# Side-chain substitutions in a minibinder against an actinomycete helix-turn-helix protein

The target was a helix-turn-helix domain-containing protein from Actinomycetes, possibly represented here by a single domain. The binding site lay in its C-terminal region and comprised a strand together with nearby helices and loops.

Target sequence: MAEQQRGRRAIEVGPTGETVAANIKRLRDRRGMTTRQLSGVLERAGRAIPASGITRMEKAERVVTADELTALAAALQVNPSALLLPLKDGPAELIEITGVGQVGAERAWDWMDGEMPIAEIKPGDPTGAILQFQVDARPAGRRLQLGVSDG

Starting binder: KTVTLTDPQYGQKLTLDYDAKKDELRVTLEKFENGKVVAKKEFTIPEAKKKFDAGDEKMIEKIKSELRRFFPKPEAFAESVLDLLKRNFANSN

The two are predicted to dock like this:
Amino acid sequence: MAEQQRGRRAIEVGPTGETVAANIKRLRDRRGMTTRQLSGVLERAGRAIPASGITRMEKAERVVTADELTALAAALQVNPSALLLPLKDGPAELIEITGVGQVGAERAWDWMDGEMPIAEIKPGDPTGAILQFQVDARPAGRRLQLGVSDG
Amino acid sequence: KTVTLTDPQYGQKLTLDYDAKKDELRVTLEKFENGKVVAKKEFTIPEAKKKFDAGDEKMIEKIKSELRRFFPKPEAFAESVLDLLKRNFANSN
């Protein structure tokens, strides 16, 4: 049993952390920004990250906190899902997600949209499982609504 | 008996109207924007409960296929089809 060592010698970044690292670099490069320029945008927005910290994030040598994730998404003009998942959507494509393992790309994106649970839906009451998931994943006005009436 | 599934996030509605006297299932697919229906498709499946009780998976796959063709985000609806049919046919004996 190889138990992980955390936070002492090196930061252990899982598959989702590696995806975030790659996506920050991809989006920064696509916008033609240096790490200093991105650092400046973040500072103006109230959540400064030094250029060296951004470099380390892009190398997966530094964790990205939840507050940093949303600030980076806003600064790079994307949604947080665009940092958390690779841009894979093919029906045969798989995505590795920390704490989940490998899942189909379509399921991963539906999960990020709050539409479908990430886990396999048990037989018997799949509608109930989906509805139950959405109670916790979506605000009331965005949830699936089941109606039954006798006619 | 009528069973509906509505997704207000994507403006999608599925309605399953079962007529037990005729054993017919009317399937209605609607897209809506700002509370108004902007696209609609409707079809009828004859002998619906008879097919369901016999384990005829072709009816389920036809409904799923139409959902995938008509809706931009069909998967939650598609995953629900069997359960919605069970609800439609409940208490029909």

The structures, and the binding outcomes drawn from them, were all computed rather than measured. The 93-residue binder initially paired its first strand with the target strand spanning Gln145 to Ser149, and laid its third helix against target Glu115, Met116, Thr127 and Ile130. A script made each candidate by substituting residues in the current lead, the best design at that point. Throughout, residues numbered above 93 belong to the target and the rest to the binder.

## 1. p.Pro8Ala

Applied to the starting design, p.Pro8Ala was predicted to disfavor binding and was discarded. Pro8, in the loop after the first strand, had rested against target Arg142 and Arg143, whereas the alanine candidate could not be placed confidently. The proline ring may have supplied both contact surface and loop rigidity.

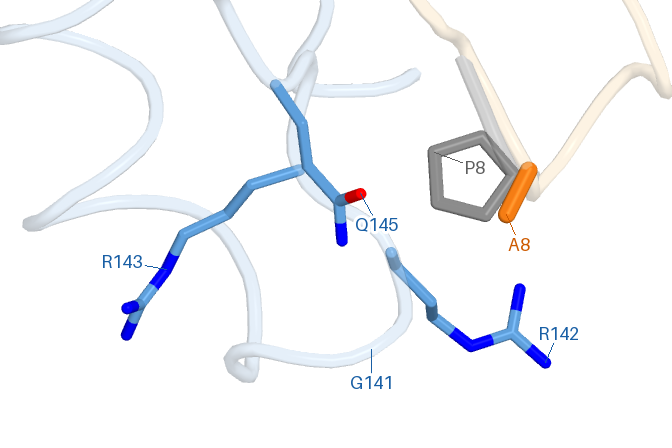
Close-up of p.Pro8Ala near target Arg142 and Arg143, with the old side chain gray, the new one orange and target residues blue. Throughout, dashed lines are the polar contacts of just the one model drawn; only those that persist from model to model count as bonds in the text.

## 2. p.Ser80Ile

With p.Ser80Ile included, the binder was expected to outbind the current lead, and it took that place. Ser80, in the third helix, had hydrogen-bonded to target Thr127. Isoleucine gave up that bond but contacted both Thr127 and Ile130. Nearby, Glu79 shifted from Met116 to Ile130, while Ala76 lost contact with Ile130 and Val3 with Val148. The added nonpolar packing apparently outweighed these losses.

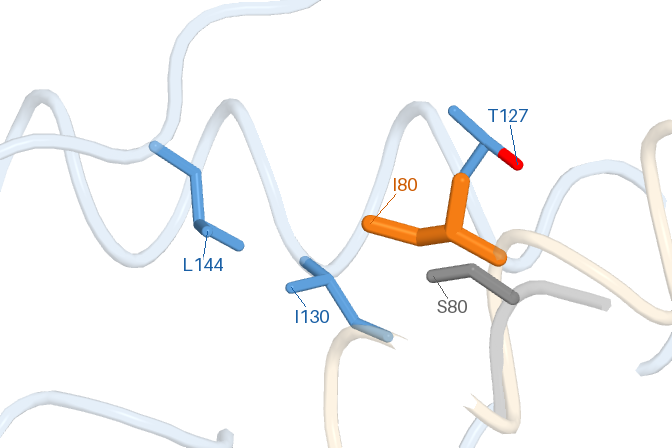
Close-up of p.Ser80Ile with target Thr127, Ile130 and Leu144.

## 3. p.Tyr10Arg

On the prediction, p.Tyr10Arg made binding about the same, and the current lead stood. Tyr10, a loop residue, had only grazed target Asp113 and Arg138. Arginine formed a salt bridge with Glu115 but sat near the like charge of Arg138. Asp7 lost its own salt bridge to Arg138, Pro8 traded Arg142 and Arg143 for Gln145, and Val3 regained Val148. Gains and losses seemed to cancel.

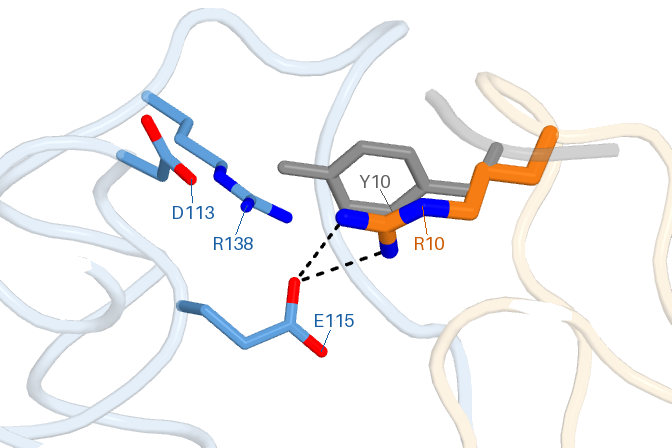
Close-up of p.Tyr10Arg with target Asp113, Glu115 and Arg138.

## 4. p.Thr2Gln and p.Arg87His

Predicted affinity following p.Thr2Gln and p.Arg87His was essentially unchanged, and neither was kept. Position 2 retained its hydrogen bond to target Ser149, which involved only backbone atoms. In the third helix, His87 lost the arginine's salt bridge to Asp125 and found no stable replacement, while Lys73 gained packing against Asp113. The bridge thus appeared dispensable, although the other changes could have masked a cost.

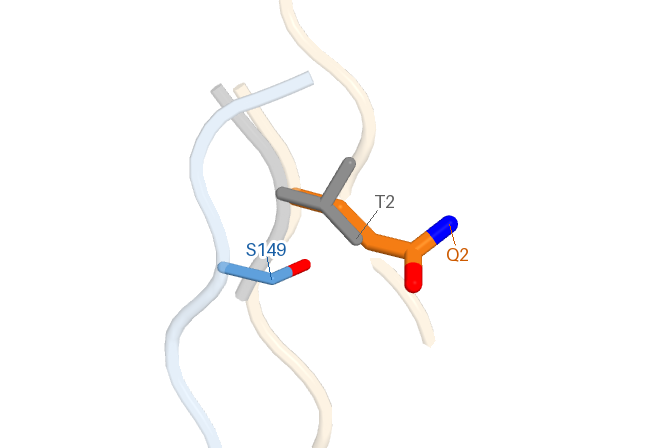
Close-up of p.Thr2Gln with target Ser149.

## 5. p.Leu5Ile and p.Asp83Asn

The candidate carrying p.Leu5Ile and p.Asp83Asn was predicted to bind far worse than the current lead and was rejected. Leu5, in the first strand, had packed against target Leu146. Asp83, in the third helix, had touched Pro126 and hydrogen-bonded to Thr127, despite lying near the negative Asp125. No reliable complex emerged, and this candidate alone could not show which substitution was responsible.

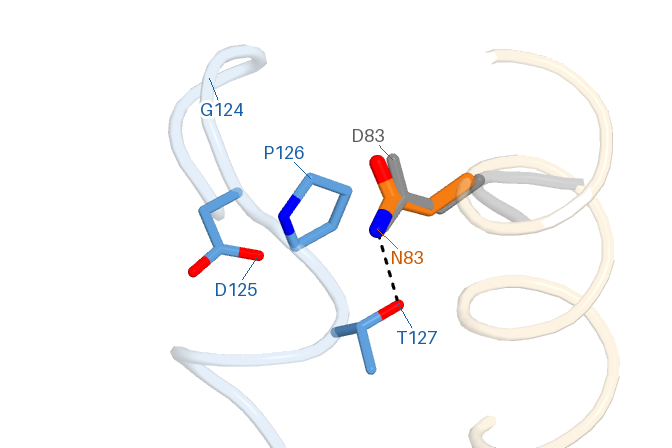
Close-up of p.Asp83Asn with target Asp125, Pro126 and Thr127.

## 6. p.Leu5Ile

Swapped in by itself, p.Leu5Ile did not appreciably alter modelled binding and was not adopted. The side chain exchanged target Leu146 for Leu144, one hydrophobic contact for another. This tolerance implicated p.Asp83Asn, alone or in combination, in the preceding loss, even though asparagine removed a like-charge pairing.

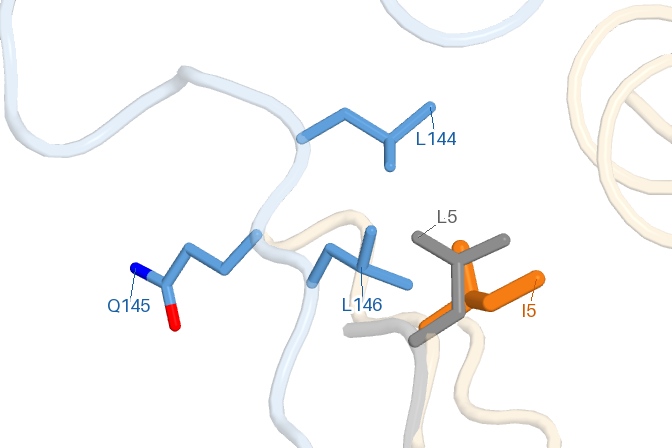
Close-up of p.Leu5Ile with target Leu144, Gln145 and Leu146.

## 7. p.Ile80Asp

The substitution p.Ile80Asp strongly disfavored binding in the prediction and was dropped. Ile80 had covered target Thr127 and Ile130, and with aspartate the binding mode became uncertain. Burying a carboxylate against this largely nonpolar patch would probably cost hydration with little in return.

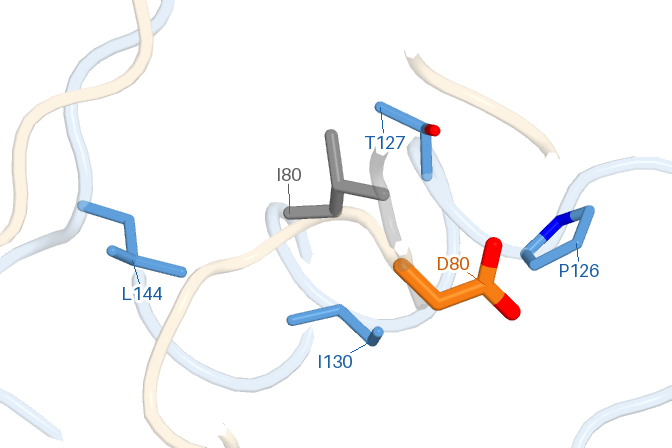
Close-up of p.Ile80Asp, laid onto the earlier design's pose, with target Thr127 and Ile130.

## 8. p.Ala76Arg and p.Asp83Glu

Carrying p.Ala76Arg and p.Asp83Glu, the binder was expected to fall far short of the current lead, which remained in place. Ala76, in the third helix, had packed against target Glu115 and made a backbone hydrogen bond to it. The candidate had no dependable docked arrangement. A long, charged arginine may have fitted poorly there, or glutamate may have disrupted the geometry Asp83 had with Thr127, but the two effects were not separated.

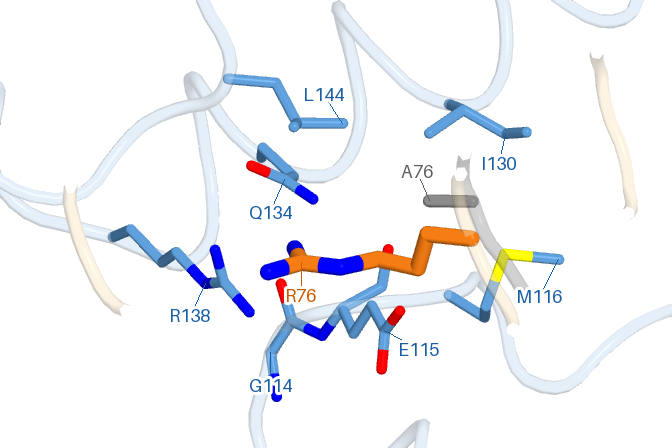
Close-up of p.Ala76Arg, laid onto the earlier design's pose, with target Glu115, Met116 and Ile130.

## 9. p.Asp83Met

According to the model, p.Asp83Met made binding weaker, so aspartate was retained. Methionine removed the charge near target Asp125 but could not reproduce aspartate's hydrogen bonding to Thr127, and the complex was not confidently resolved. Together with the asparagine and glutamate candidates, this suggested that position 83 suited a short carboxylate specifically.

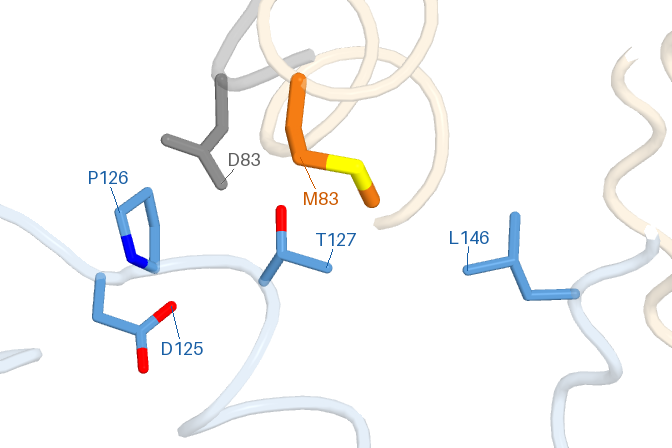
Close-up of p.Asp83Met with target Asp125, Pro126 and Thr127.

## 10. p.Leu5Met and p.Lys73Glu

Computed affinity after p.Leu5Met and p.Lys73Glu turned out much lower, and both were discarded. Lys73, in a loop before the third helix, had formed salt bridges with target Asp110 and Asp113 and lain against Glu115. No credible placement was found for the candidate. Repulsion between Glu73 and this acidic cluster was a plausible cause, though methionine could also have disturbed the contact between position 5 and Leu146.

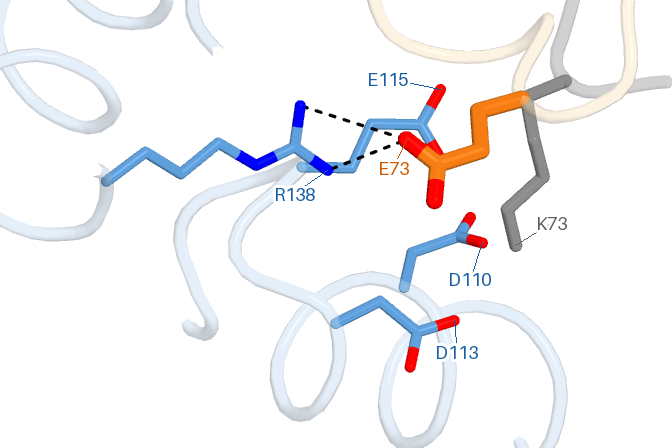
Close-up of p.Lys73Glu with target Asp110, Asp113 and Glu115.

## 11. p.Thr6Ile and p.Gln9Val

The candidate with p.Thr6Ile and p.Gln9Val was predicted to bind better and became the current lead. Position 6 kept its backbone hydrogen bond to target Gln145. In the following loop, Gln9 had touched Arg138 and Arg142, whereas valine touched only Arg142. These contacts did not explain the gain, and neither substitution could be credited individually.

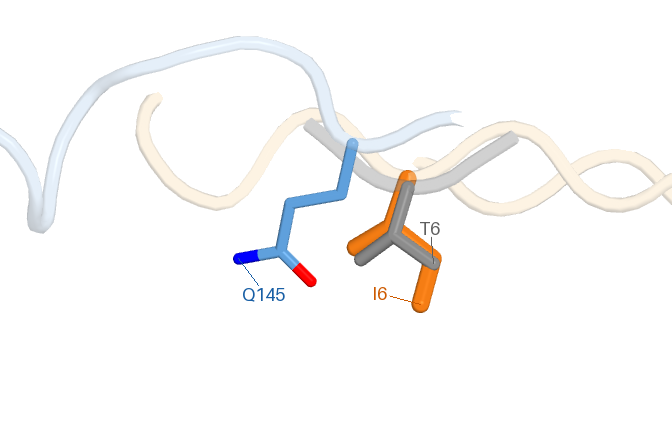
Close-up of p.Thr6Ile with target Gln145.

## 12. p.Glu79Ile

Introduced into the new lead, p.Glu79Ile boosted modelled binding and was carried forward. Glu79, in the third helix, had contacted target Ile130, and isoleucine reached Met116 as well. An uncharged, branched side chain probably matched these two hydrophobic residues better than a carboxylate did.

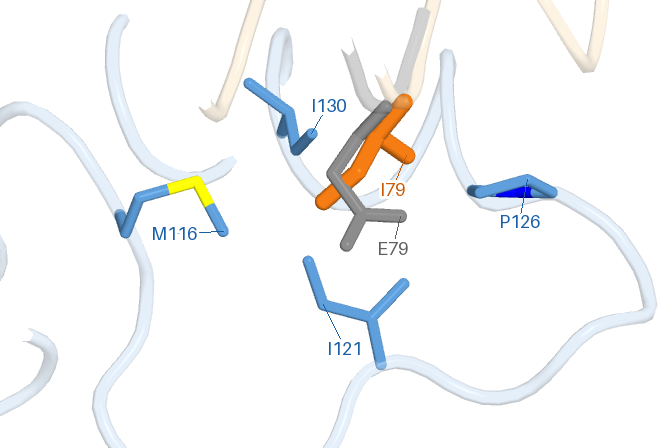
Close-up of p.Glu79Ile with target Met116 and Ile130.

## 13. p.Arg26Lys

Applied to the current lead, p.Arg26Lys was binding-neutral in the prediction and was not kept. Neither residue at this position in the third strand made lasting contact with the target, consistent with the small effect of a charge-preserving change.

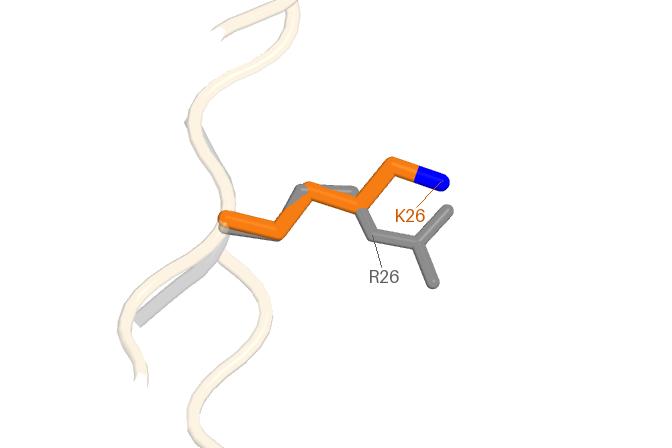
Close-up of p.Arg26Lys, with no target residue near enough to be drawn.

## 14. p.Ile80Asn

With p.Ile80Asn present, the binder was expected to underperform the current lead, so isoleucine stayed. Asparagine hydrogen-bonded to target Thr127, as serine once had, but no longer reached Ile130. Ile79 also lost Ile130, and Asp83 lost its hydrogen bond to the Thr127 backbone. A Lys73 salt bridge to Glu115 and an Arg87 contact with Leu146 appeared but did not compensate. Serine, aspartate and asparagine had now all trailed isoleucine, suggesting that nonpolar coverage mattered more here than hydrogen bonding.

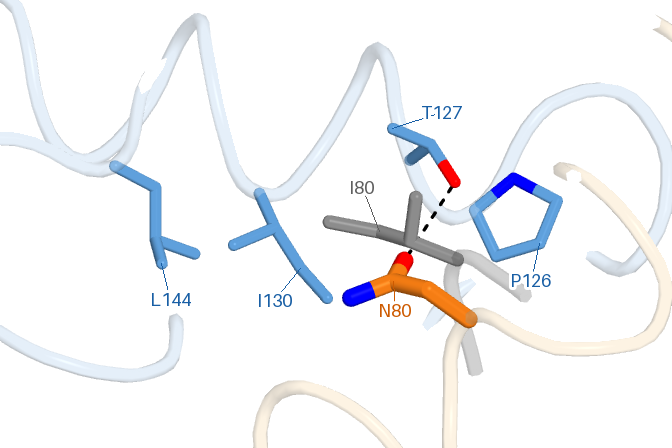
Close-up of p.Ile80Asn with target Thr127 and Ile130.

## 15. p.Arg87Lys

On the prediction, p.Arg87Lys left binding much as it was, and the current lead was unchanged. Lysine preserved the salt bridge to target Asp125. Since the histidine candidate had fared similarly without that bridge, position 87 appeared permissive.

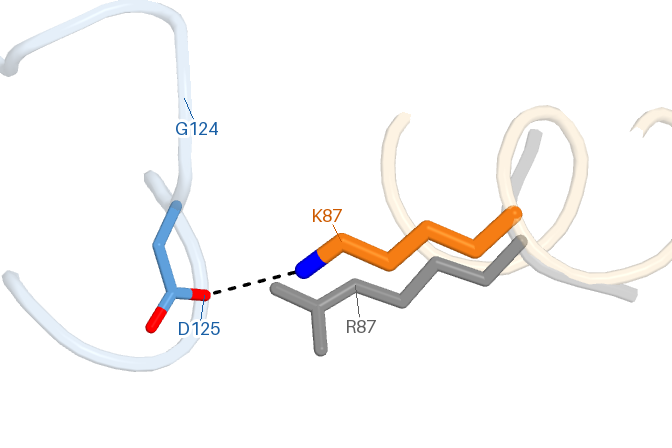
Close-up of p.Arg87Lys with target Gly124 and Asp125.

## 16. p.Tyr10Arg and p.Ala76Ile

Predicted affinity following p.Tyr10Arg and p.Ala76Ile was higher, and both were retained. Arg10 replaced tyrosine's glancing contacts with a salt bridge to target Glu115. Ala76 had touched Glu115 and Ile130, and isoleucine added Met116, while Leu84 gained contact with Leu146. The earlier neutral result for p.Tyr10Arg pointed toward the extra packing at position 76, but it came from a different lead, so the attribution remained tentative.

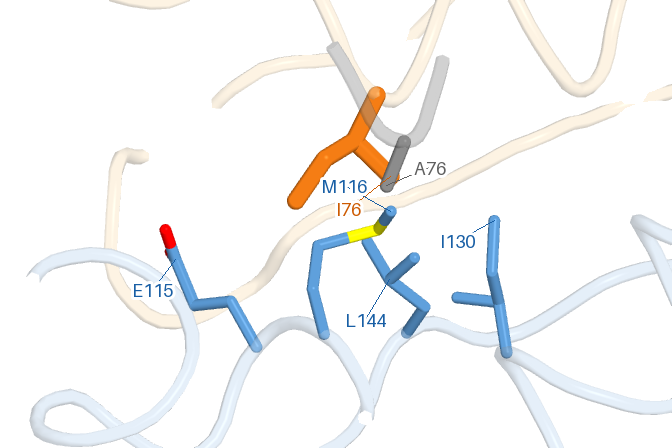
Close-up of p.Ala76Ile with target Glu115, Met116 and Ile130.

## Final design and interface preferences

Candidate 16 was the best design overall, with a confidently modelled interface and far better predicted binding than the start. It carried p.Thr6Ile, p.Gln9Val, p.Tyr10Arg, p.Ala76Ile, p.Glu79Ile and p.Ser80Ile.

Final binder: KTVTLIDPVRGQKLTLDYDAKKDELRVTLEKFENGKVVAKKEFTIPEAKKKFDAGDEKMIEKIKSELRRFFPKPEIFAIIVLDLLKRNFANSN

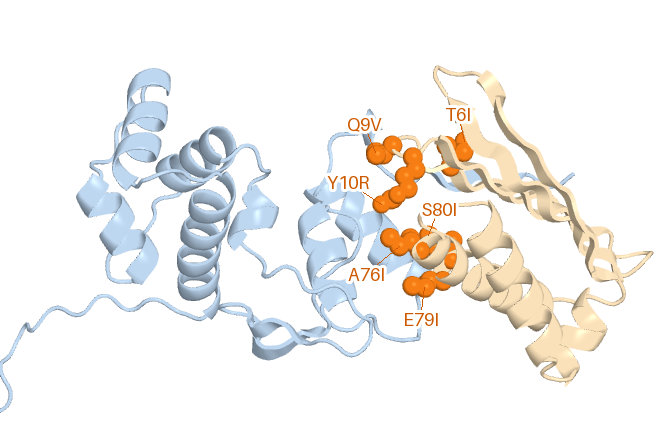
The whole final complex, with the target pale blue, the binder pale orange and side chains that differ from the start shown as orange spheres.

The predictions favored a binder strand whose positions 2, 4 and 6 paired through the backbone with target Ser149, Gly147 and Gln145. Hydrophobic residues at 3 and 5 met Val148 and Leu146, and Pro8 and Val9 followed against Arg142. On the third helix, they favored branched nonpolar side chains facing target Met116, Thr127 and Ile130. The evidence was clearest for Ile80, less direct for Ile76, and positive for Ile79, although its contacts did not persist in the final model.

Around this patch, the favored design kept Asp83 hydrogen-bonded to target Thr127 and set Lys73 and Arg10 against the acidic Asp110 and Glu115. Positions 2, 26 and 87 tolerated the changes tried. The predictions argued against polar or acidic residues at 80 and against replacing Pro8 or Asp83. Less certainly, because they were tested only alongside other substitutions, they also argued against arginine at 76 and a negative charge at 73.